# Substitutions in an antibody Fv modelled against a response regulator receiver protein

The target was a response regulator receiver protein from Sphaerobacter, possibly just one domain of it.

Target sequence: MAGTRILVIDDDRSFIHHMQTALRGLGEVRVTTCGVDGLRTVEHWEPDVVMLDLLLHDVDGFTLLERLTGPDCRHRPAVLCLTDGLGAGMRHIRGTYWPVGTVVRTAPAHQLRRAVLHAASTRHRHLAAATA

The binder was an antibody Fv with a heavy chain (HC) and a light chain (LC).

Starting design: VH: EVKLHQSGAELVNPGASVKISCKAPGYTFTIGGIEWVKQRPGHGLEWIGEIDAGLRVINYNEKFKDKATFTADTSSNTAYMQLSSLTSDDSAVYYCAKRAKMYWGQGTTVTVSS VL: DIELTQSPSSMYASLGERVTITCKASQDINEILNWFQQKPGKSPKTLIYHANKLADGVPSRFSGSGSGQDYSLIISSLEFEDMGIYYCLQEFKSPLTFGGGTKLELK

Modelled complex:
Amino acid sequence: MAGTRILVIDDDRSFIHHMQTALRGLGEVRVTTCGVDGLRTVEHWEPDVVMLDLLLHDVDGFTLLERLTGPDCRHRPAVLCLTDGLGAGMRHIRGTYWPVGTVVRTAPAHQLRRAVLHAASTRHRHLAAATA
Amino acid sequence: EVKLHQSGAELVNPGASVKISCKAPGYTFTIGGIEWVKQRPGHGLEWIGEIDAGLRVINYNEKFKDKATFTADTSSNTAYMQLSSLTSDDSAVYYCAKRAKMYWGQGTTVTVSS
Amino acid sequence: DIELTQSPSSMYASLGERVTITCKASQDINEILNWFQQKPGKSPKTLIYHANKLADGVPSRFSGSGSGQDYSLIISSLEFEDMGIYYCLQEFKSPLTFGGGTKLELK
Repeated sequence: MAGTRILVIDDDRSFIHHMQTALRGLGEVRVTTCGVDGLRTVEHWEPDVVMLDLLLHDVDGFTLLERLTGPDCRHRPAVLCLTDGLGAGMRHIRGTYWPVGTVVRTAPAHQLRRAVLHAASTRHRHLAAATA
Repeated sequence: EVKLHQSGAELVNPGASVKISCKAPGYTFTIGGIEWVKQRPGHGLEWIGEIDAGLRVINYNEKFKDKATFTADTSSNTAYMQLSSLTSDDSAVYYCAKRAKMYWGQGTTVTVSS
Repeated sequence: DIELTQSPSSMYASLGERVTITCKASQDINEILNWFQQKPGKSPKTLIYHANKLADGVPSRFSGSGSGQDYSLIISSLEFEDMGIYYCLQEFKSPLTFGGGTKLELK
């Protein structure tokens, strides 16, 4: 649990508070409220997991997702896209995205925590396989 | 190492505009932002803003939103900053820098005649 | 806007001395702070990024430390070529802001 670095990129203040509360004790949680500040934090801090609101005010969320998960990002976090639904709009294309998942914004805290832990574990296994 | 090349020094009249260029290597132009910075003696360093062509983002420091305009030309891997309505306060050295490790250009001196 | 306060504004030091320059932020900046050096008439050169990571080609006598609001640049053994002005820069939150600089002069 200690040592998981979680970045939340979302500009909704009430939801940010919910996320900080839900993720307490899981690891180190940092928050940015716009896409560009979030990207600077990724470049500096190198989080294990990014929870990404695709509806940001300063940058197209899918474009940012591609930057974070593409070959041009030296440190590639696992990304959990925050959705209003069941994640039906996100599909898993073989080789298209580095570990990318979805989680429903209104999910209860235990589901948010499980999603984060699963994302971090999946990323760890992916990195371990790349070095074997 | 990223090498940035800026356009040469400018001597301009008050009220005019000037356009400064910053050329980056093609392999990096769209994968990180270009920052613009103003340096005057006695006023330190000031961030003017940034342009990220890959993200299609332009972000101005509020202090400079009516002074500076950023554009980019991906075919020439060049970012531009236009300064308008020049006054003596705009006389400075202007730098571009490439994120993330802030590789700096050589600077462009702008002198606004009084 | 996040204010960065550098100390000292200027200093004299001898060759071989350990030099420490500090930068205090007006709020927590999560270690998203760079240090750079500028020599007279030259463009800036990045020394340290993310508070403690040495940039490519920078001598190992340079190091950085700190967290939260308090950061330091350290030169373990001053050399002649280290004369110049040192600045901190925060990239945590727009607008990006700079410290006022520290002028380092050799004795």

Numbering runs sequentially along each chain, not by an antibody scheme. Binder residues carry HC or LC, and unprefixed residues belong to the target. All structures and changes in binding were computational predictions, not laboratory measurements.

The site centered on a helix bearing Asp37, Arg40, Thr41, Glu43 and His44. Nearby lay Arg30 on a strand, Thr63 and Arg67 on another helix, and Glu46, Val59 and Arg74 in loops. Each variant was built on, and compared with, the best design so far, called the template.

## Valine in place of LC Ile32

With valine in place of LC Ile32, in CDR-L1, predicted affinity fell sharply. Isoleucine had rested against Thr41 and His44, whereas valine, one carbon shorter, reached only His44. HC Arg99 gained packing against Arg40, but the template stayed unchanged.

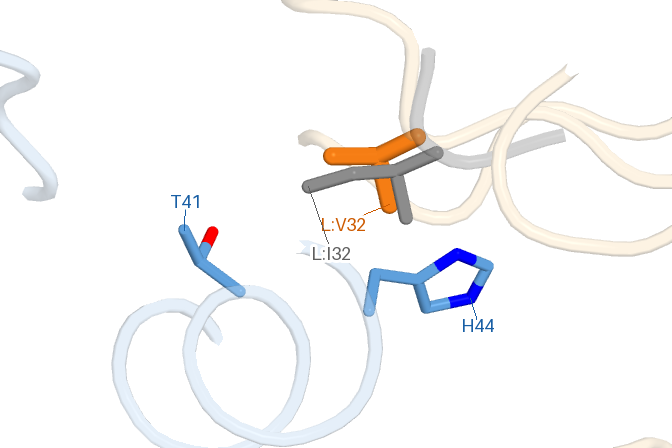
Valine (orange) in place of LC Ile32 (gray), with the target's Thr41 and His44 in blue. These views use one predicted model apiece and draw its polar contacts as dashes; the discussion ignores those that don't recur across predictions.

## Phenylalanine in place of HC Met102

Phenylalanine in place of HC Met102, in CDR-H3, was computed to be favorable. Neither side chain made a lasting target contact, although LC Glu91 gained packing against His44. The rigid ring may have helped seat neighboring loops, but the contacts did not establish a cause. This variant became the template.

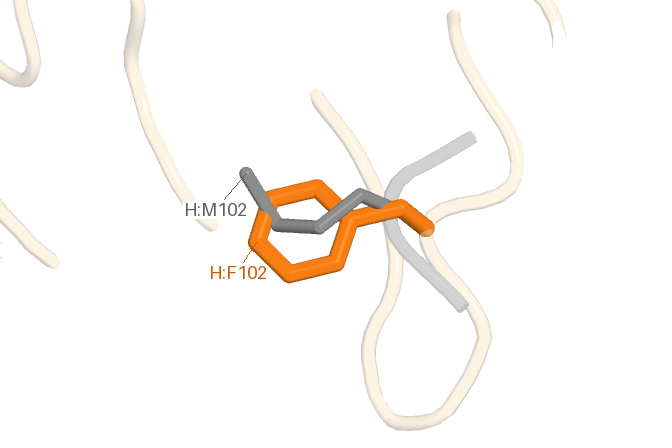
Phenylalanine in place of HC Met102, with no target residue near enough to draw.

## Isoleucine in place of HC Arg99

Predicted affinity was far lower with isoleucine in place of HC Arg99, in CDR-H3. Arginine had packed against Glu43 and formed a salt bridge with it, despite lying near the positive Arg40 and Arg67. The variant could not be placed reliably on the target and was dropped. A short, uncharged side chain presumably left Glu43 without its partner.

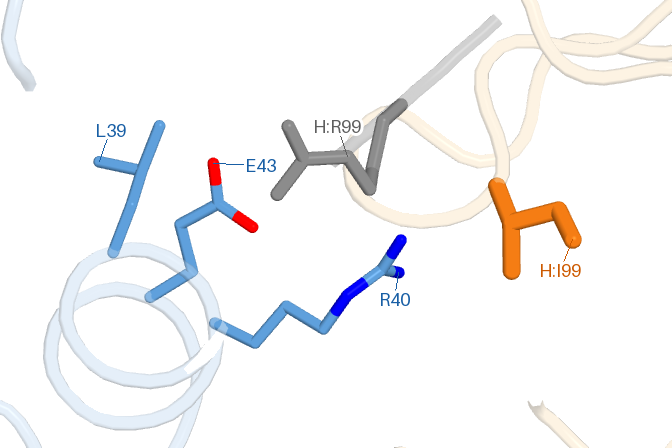
Isoleucine in place of HC Arg99, overlaid on the template's pose beside Leu39, Arg40 and Glu43.

## Threonine in place of HC Asn59 and aspartate in place of HC Ala100

With threonine in place of HC Asn59 (CDR-H2) and aspartate in place of HC Ala100 (CDR-H3), predicted affinity increased. The asparagine had only grazed Val36, and threonine made no persistent contact. Aspartate kept alanine's packing against Glu43 and added a salt bridge to Arg74, against which HC Lys101 now packed too.

The new charge pair may have outweighed repulsion from Glu43, but neither substitution was tested alone. Both entered the template.

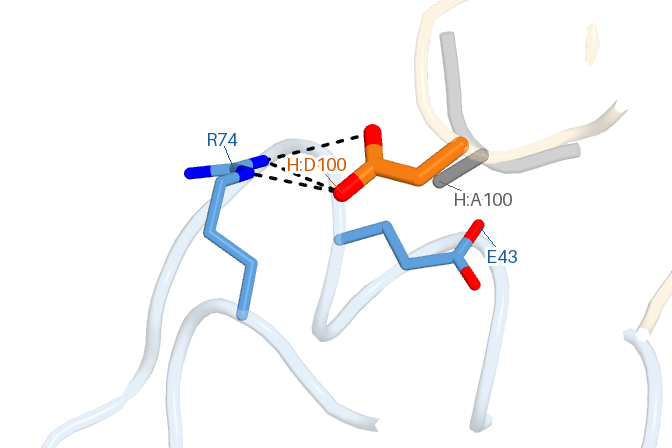
Aspartate in place of HC Ala100, with Glu43 and Arg74.

## Arginine in place of LC Leu33 and proline in place of LC Ser94

Arginine in place of LC Leu33 (CDR-L1), together with proline in place of LC Ser94 (CDR-L3), was computed to be strongly unfavorable. Leucine had only brushed His44, while serine had hydrogen-bonded to Arg40. The variant had no dependable pose and was set aside. Proline lacks both a hydroxyl and a backbone NH, and arginine may have disturbed the packing of its own loop, so either could have been responsible.

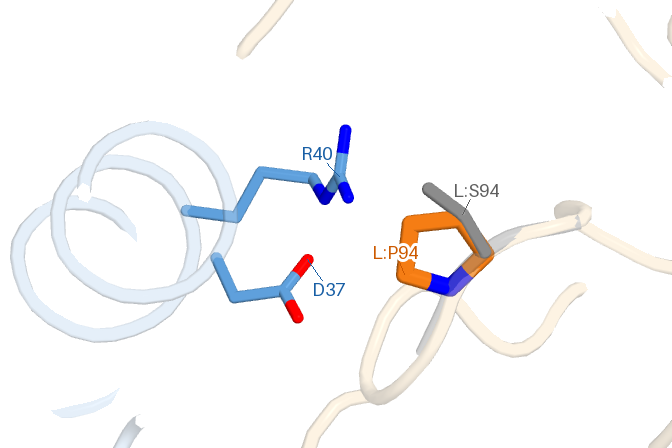
Proline in place of LC Ser94, overlaid on the template's pose near Asp37 and Arg40.

## Proline in place of HC Asp100 and valine in place of LC Ile32

Predicted affinity was essentially unchanged with proline in place of HC Asp100 and valine in place of LC Ile32. Proline still packed against Glu43, but the salt bridge to Arg74 disappeared, as did HC Lys101's packing there. Valine again missed Thr41.

Two like-charge pairings also vanished, HC Asp100 with Glu43 and HC Lys101 with Arg74, which may have offset the losses. The template was retained.

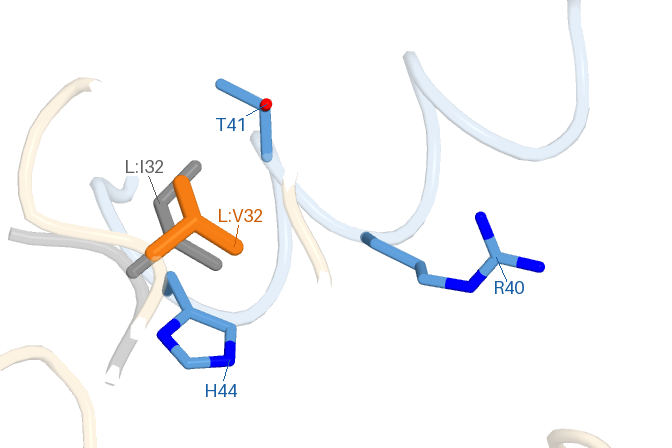
Valine in place of LC Ile32, with Arg40, Thr41 and His44.

## Aspartates in place of LC Asn30 and LC Ile32

Aspartates in place of LC Asn30 and LC Ile32, both in CDR-L1, made predicted affinity fall steeply. Asparagine had lain against Arg30, with a backbone hydrogen bond, and isoleucine had covered Thr41 and His44. No reliable pose emerged, and the pair was discarded. Flanking LC Glu31 with two more acids may have crowded negative charge while removing a nonpolar contact.

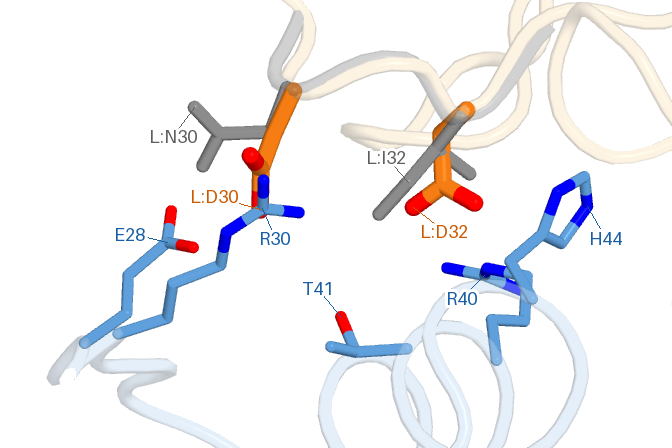
Aspartates in place of LC Asn30 and LC Ile32, overlaid on the template's pose with Glu28, Arg30, Arg40, Thr41 and His44.

## Aspartates in place of LC Asn30 and LC Phe92

With aspartates in place of LC Asn30 and LC Phe92 (CDR-L3), predicted affinity was much lower. The asparagine had engaged Arg30, while phenylalanine had lain at the margin of Asp37, where another acid might be repelled. The pose was again uncertain, and the template stood. Both double-aspartate variants shared LC Asp30, which cast suspicion on it without isolating its effect.

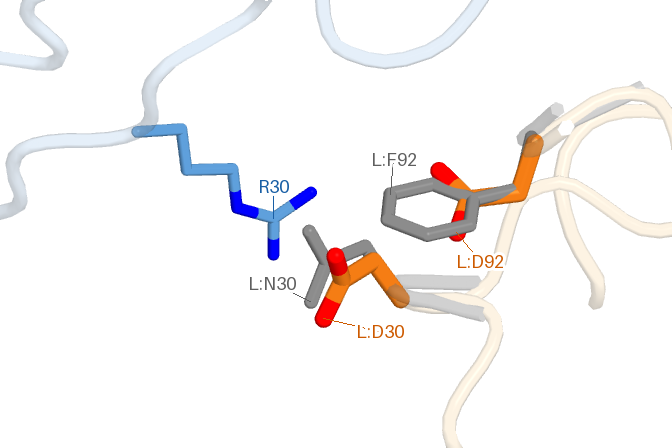
Aspartates in place of LC Asn30 and LC Phe92, overlaid on the template's pose near Arg30.

## Valine in place of LC Ile32

Predicted affinity decreased when valine in place of LC Ile32 was tested alone on the current template. Contact with Thr41 was lost once more, and LC Glu91 stopped packing against His44. Isoleucine was kept. Its extra reach probably helped, although the cost of shortening it depended on context, being large at first, smaller here and not evident alongside HC Pro100.

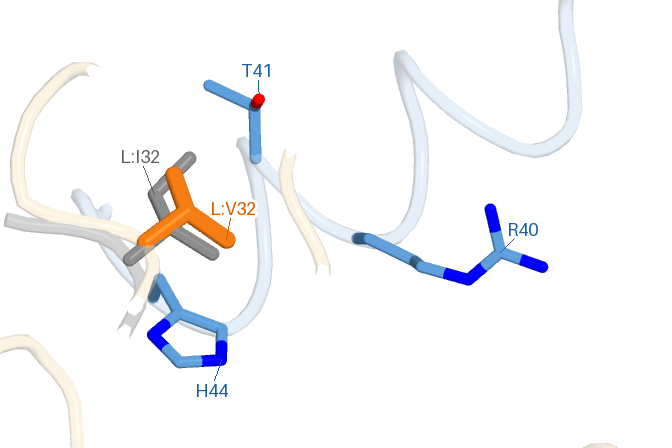
Valine in place of LC Ile32, beside Arg40, Thr41 and His44.

## Alanine in place of HC Gly32

Alanine in place of HC Gly32, in CDR-H1, was computed to be about neutral. Both residues merely skirted Arg67, so the added methyl found no new partner. Arg40 lost its packing with LC Glu91 and its hydrogen bond with LC Ser94, at no evident cost. Glycine remained in the template.

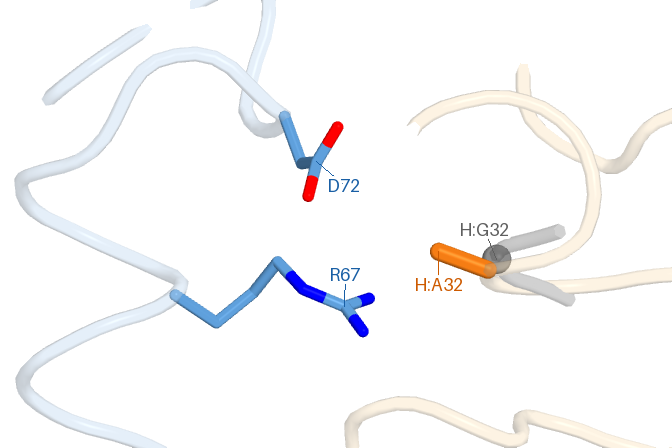
Alanine in place of HC Gly32, with Arg67 and Asp72.

## Glutamates in place of HC Gly54 and HC Asp100

Predicted affinity fell with glutamates in place of HC Gly54 (CDR-H2) and HC Asp100. Glycine had scarcely reached Thr63 and Arg67, whereas HC Glu54 formed a salt bridge with Arg67. HC Glu100 still packed against Glu43 but missed Arg74. HC Lys101 also lost its packing on Arg74, and LC His50 its backbone hydrogen bond to His44. The new bridge apparently did not compensate for the rearrangement, and neither substitution was kept.

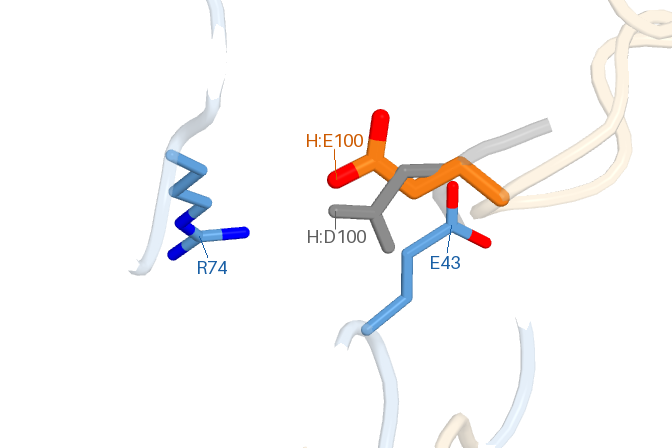
Glutamate in place of HC Asp100, with Glu43 and Arg74.

## Glutamine in place of HC Gly54 and proline in place of HC Asp100

With glutamine in place of HC Gly54 and proline in place of HC Asp100, predicted affinity held roughly steady. Unlike glycine, glutamine packed against Arg67 and hydrogen-bonded to both Arg67 and Asp72, as an amide that donates and accepts can. Proline kept the Glu43 packing, but Arg74 lost its contacts with HC positions 100 and 101. Gains and losses may have balanced, and the template was unchanged.

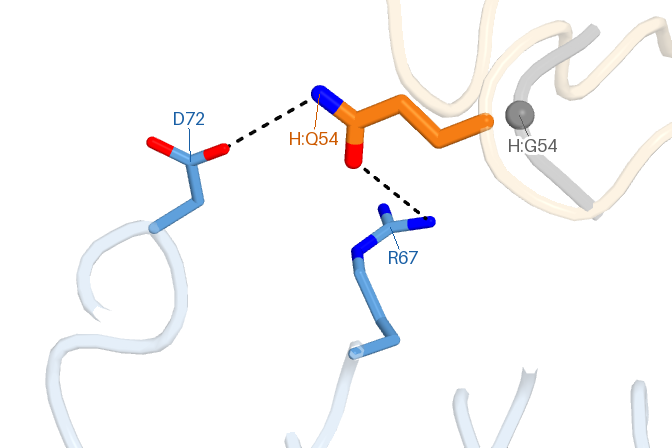
Glutamine in place of HC Gly54, with Arg67 and Asp72.

## Tyrosine in place of HC Phe29 and tryptophan in place of LC Tyr49

Predicted affinity rose with tyrosine in place of HC Phe29 (CDR-H1) and tryptophan in place of LC Tyr49 (framework). The phenylalanine had grazed Asp72, and its replacement made no regular contact. LC Tyr49 had only skimmed Glu43, His44 and Arg74, whereas tryptophan packed against Arg74. LC Lys53 lost a hydrogen bond to the His44 backbone.

A broad indole ring suits arginine's flat, positive end, a plausible explanation that the paired test could not confirm. Both substitutions joined the template.

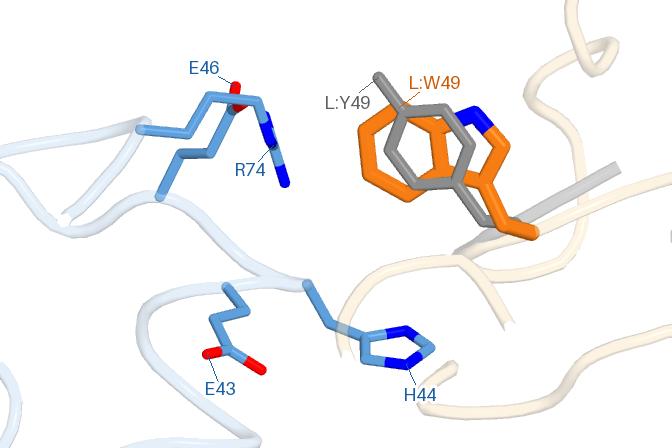
Tryptophan in place of LC Tyr49, with Glu43, His44, Glu46 and Arg74.

## Isoleucine in place of LC Leu33 and glutamate in place of LC Asn34

Isoleucine in place of LC Leu33 with glutamate in place of LC Asn34, both in CDR-L1, was computed to be highly unfavorable. Position 33 remained marginal to His44, while glutamate packed against that histidine, which asparagine had hardly reached. However, HC Arg99 and HC Asp100 both lost their packing against Glu43. The added charge or altered branching may have displaced CDR-H3, and the pair was not adopted.

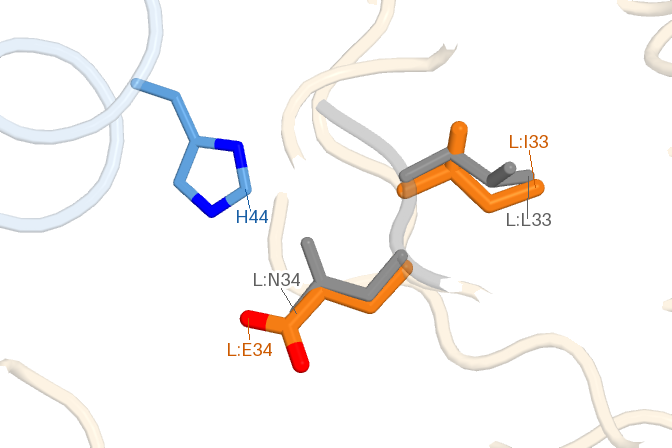
Isoleucine in place of LC Leu33 and glutamate in place of LC Asn34, with His44.

## The resulting design

The best design carried HC Tyr29, HC Thr59, HC Asp100, HC Phe102 and LC Trp49. Its predicted affinity was far higher than the starting design's, and its interface was modelled with confidence.

Final design: VH: EVKLHQSGAELVNPGASVKISCKAPGYTYTIGGIEWVKQRPGHGLEWIGEIDAGLRVITYNEKFKDKATFTADTSSNTAYMQLSSLTSDDSAVYYCAKRDKFYWGQGTTVTVSS VL: DIELTQSPSSMYASLGERVTITCKASQDINEILNWFQQKPGKSPKTLIWHANKLADGVPSRFSGSGSGQDYSLIISSLEFEDMGIYYCLQEFKSPLTFGGGTKLELK

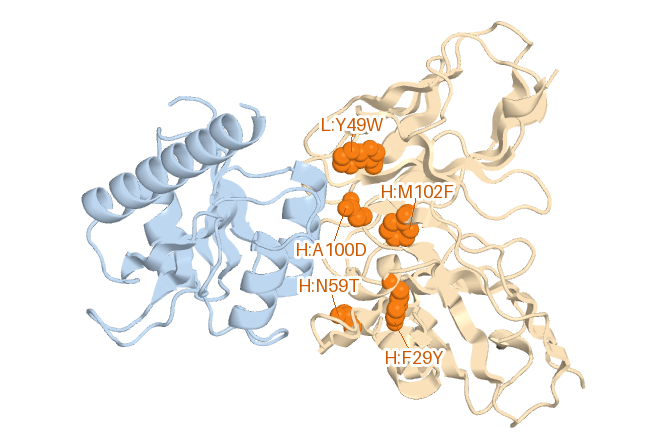
The final complex, with the target in pale blue, the binder in pale orange and side chains that differ from the start as orange spheres.

## What the predictions favored

The predictions favored complementary charges across the site. HC Glu35, HC Glu50 and LC Glu91 paired with Arg40, HC Asp52 with Arg67, and LC Glu31 with Arg30. In the other direction, HC Arg99 met Glu43 and LC Lys53 met Glu46. Of these, only HC Arg99 was tested directly, and its long, positive side chain appeared important.

Nonpolar and aromatic groups filled the gaps. LC Ile32 spanned Thr41 and His44, LC His50 lay against His44 and Trp45, and HC Leu55 and HC Val57 covered the patch around Val59. LC Ser94 supplied hydrogen bonds to Asp37. At Arg74, the favored design offered an indole at LC 49 and a short acid at HC 100, although variants with proline at the latter position held level. Away from direct contact, phenylalanine was preferred to methionine at HC 102.

The predictions argued against shortening LC Ile32 on its own or making HC Arg99 nonpolar. They also disfavored every variant that added charge to CDR-L1, including the one with proline at LC 94, and the paired glutamates at HC 54 and 100, although each of these involved two substitutions. A new contact was not enough to raise predicted affinity when existing ones around Glu43 and His44 gave way.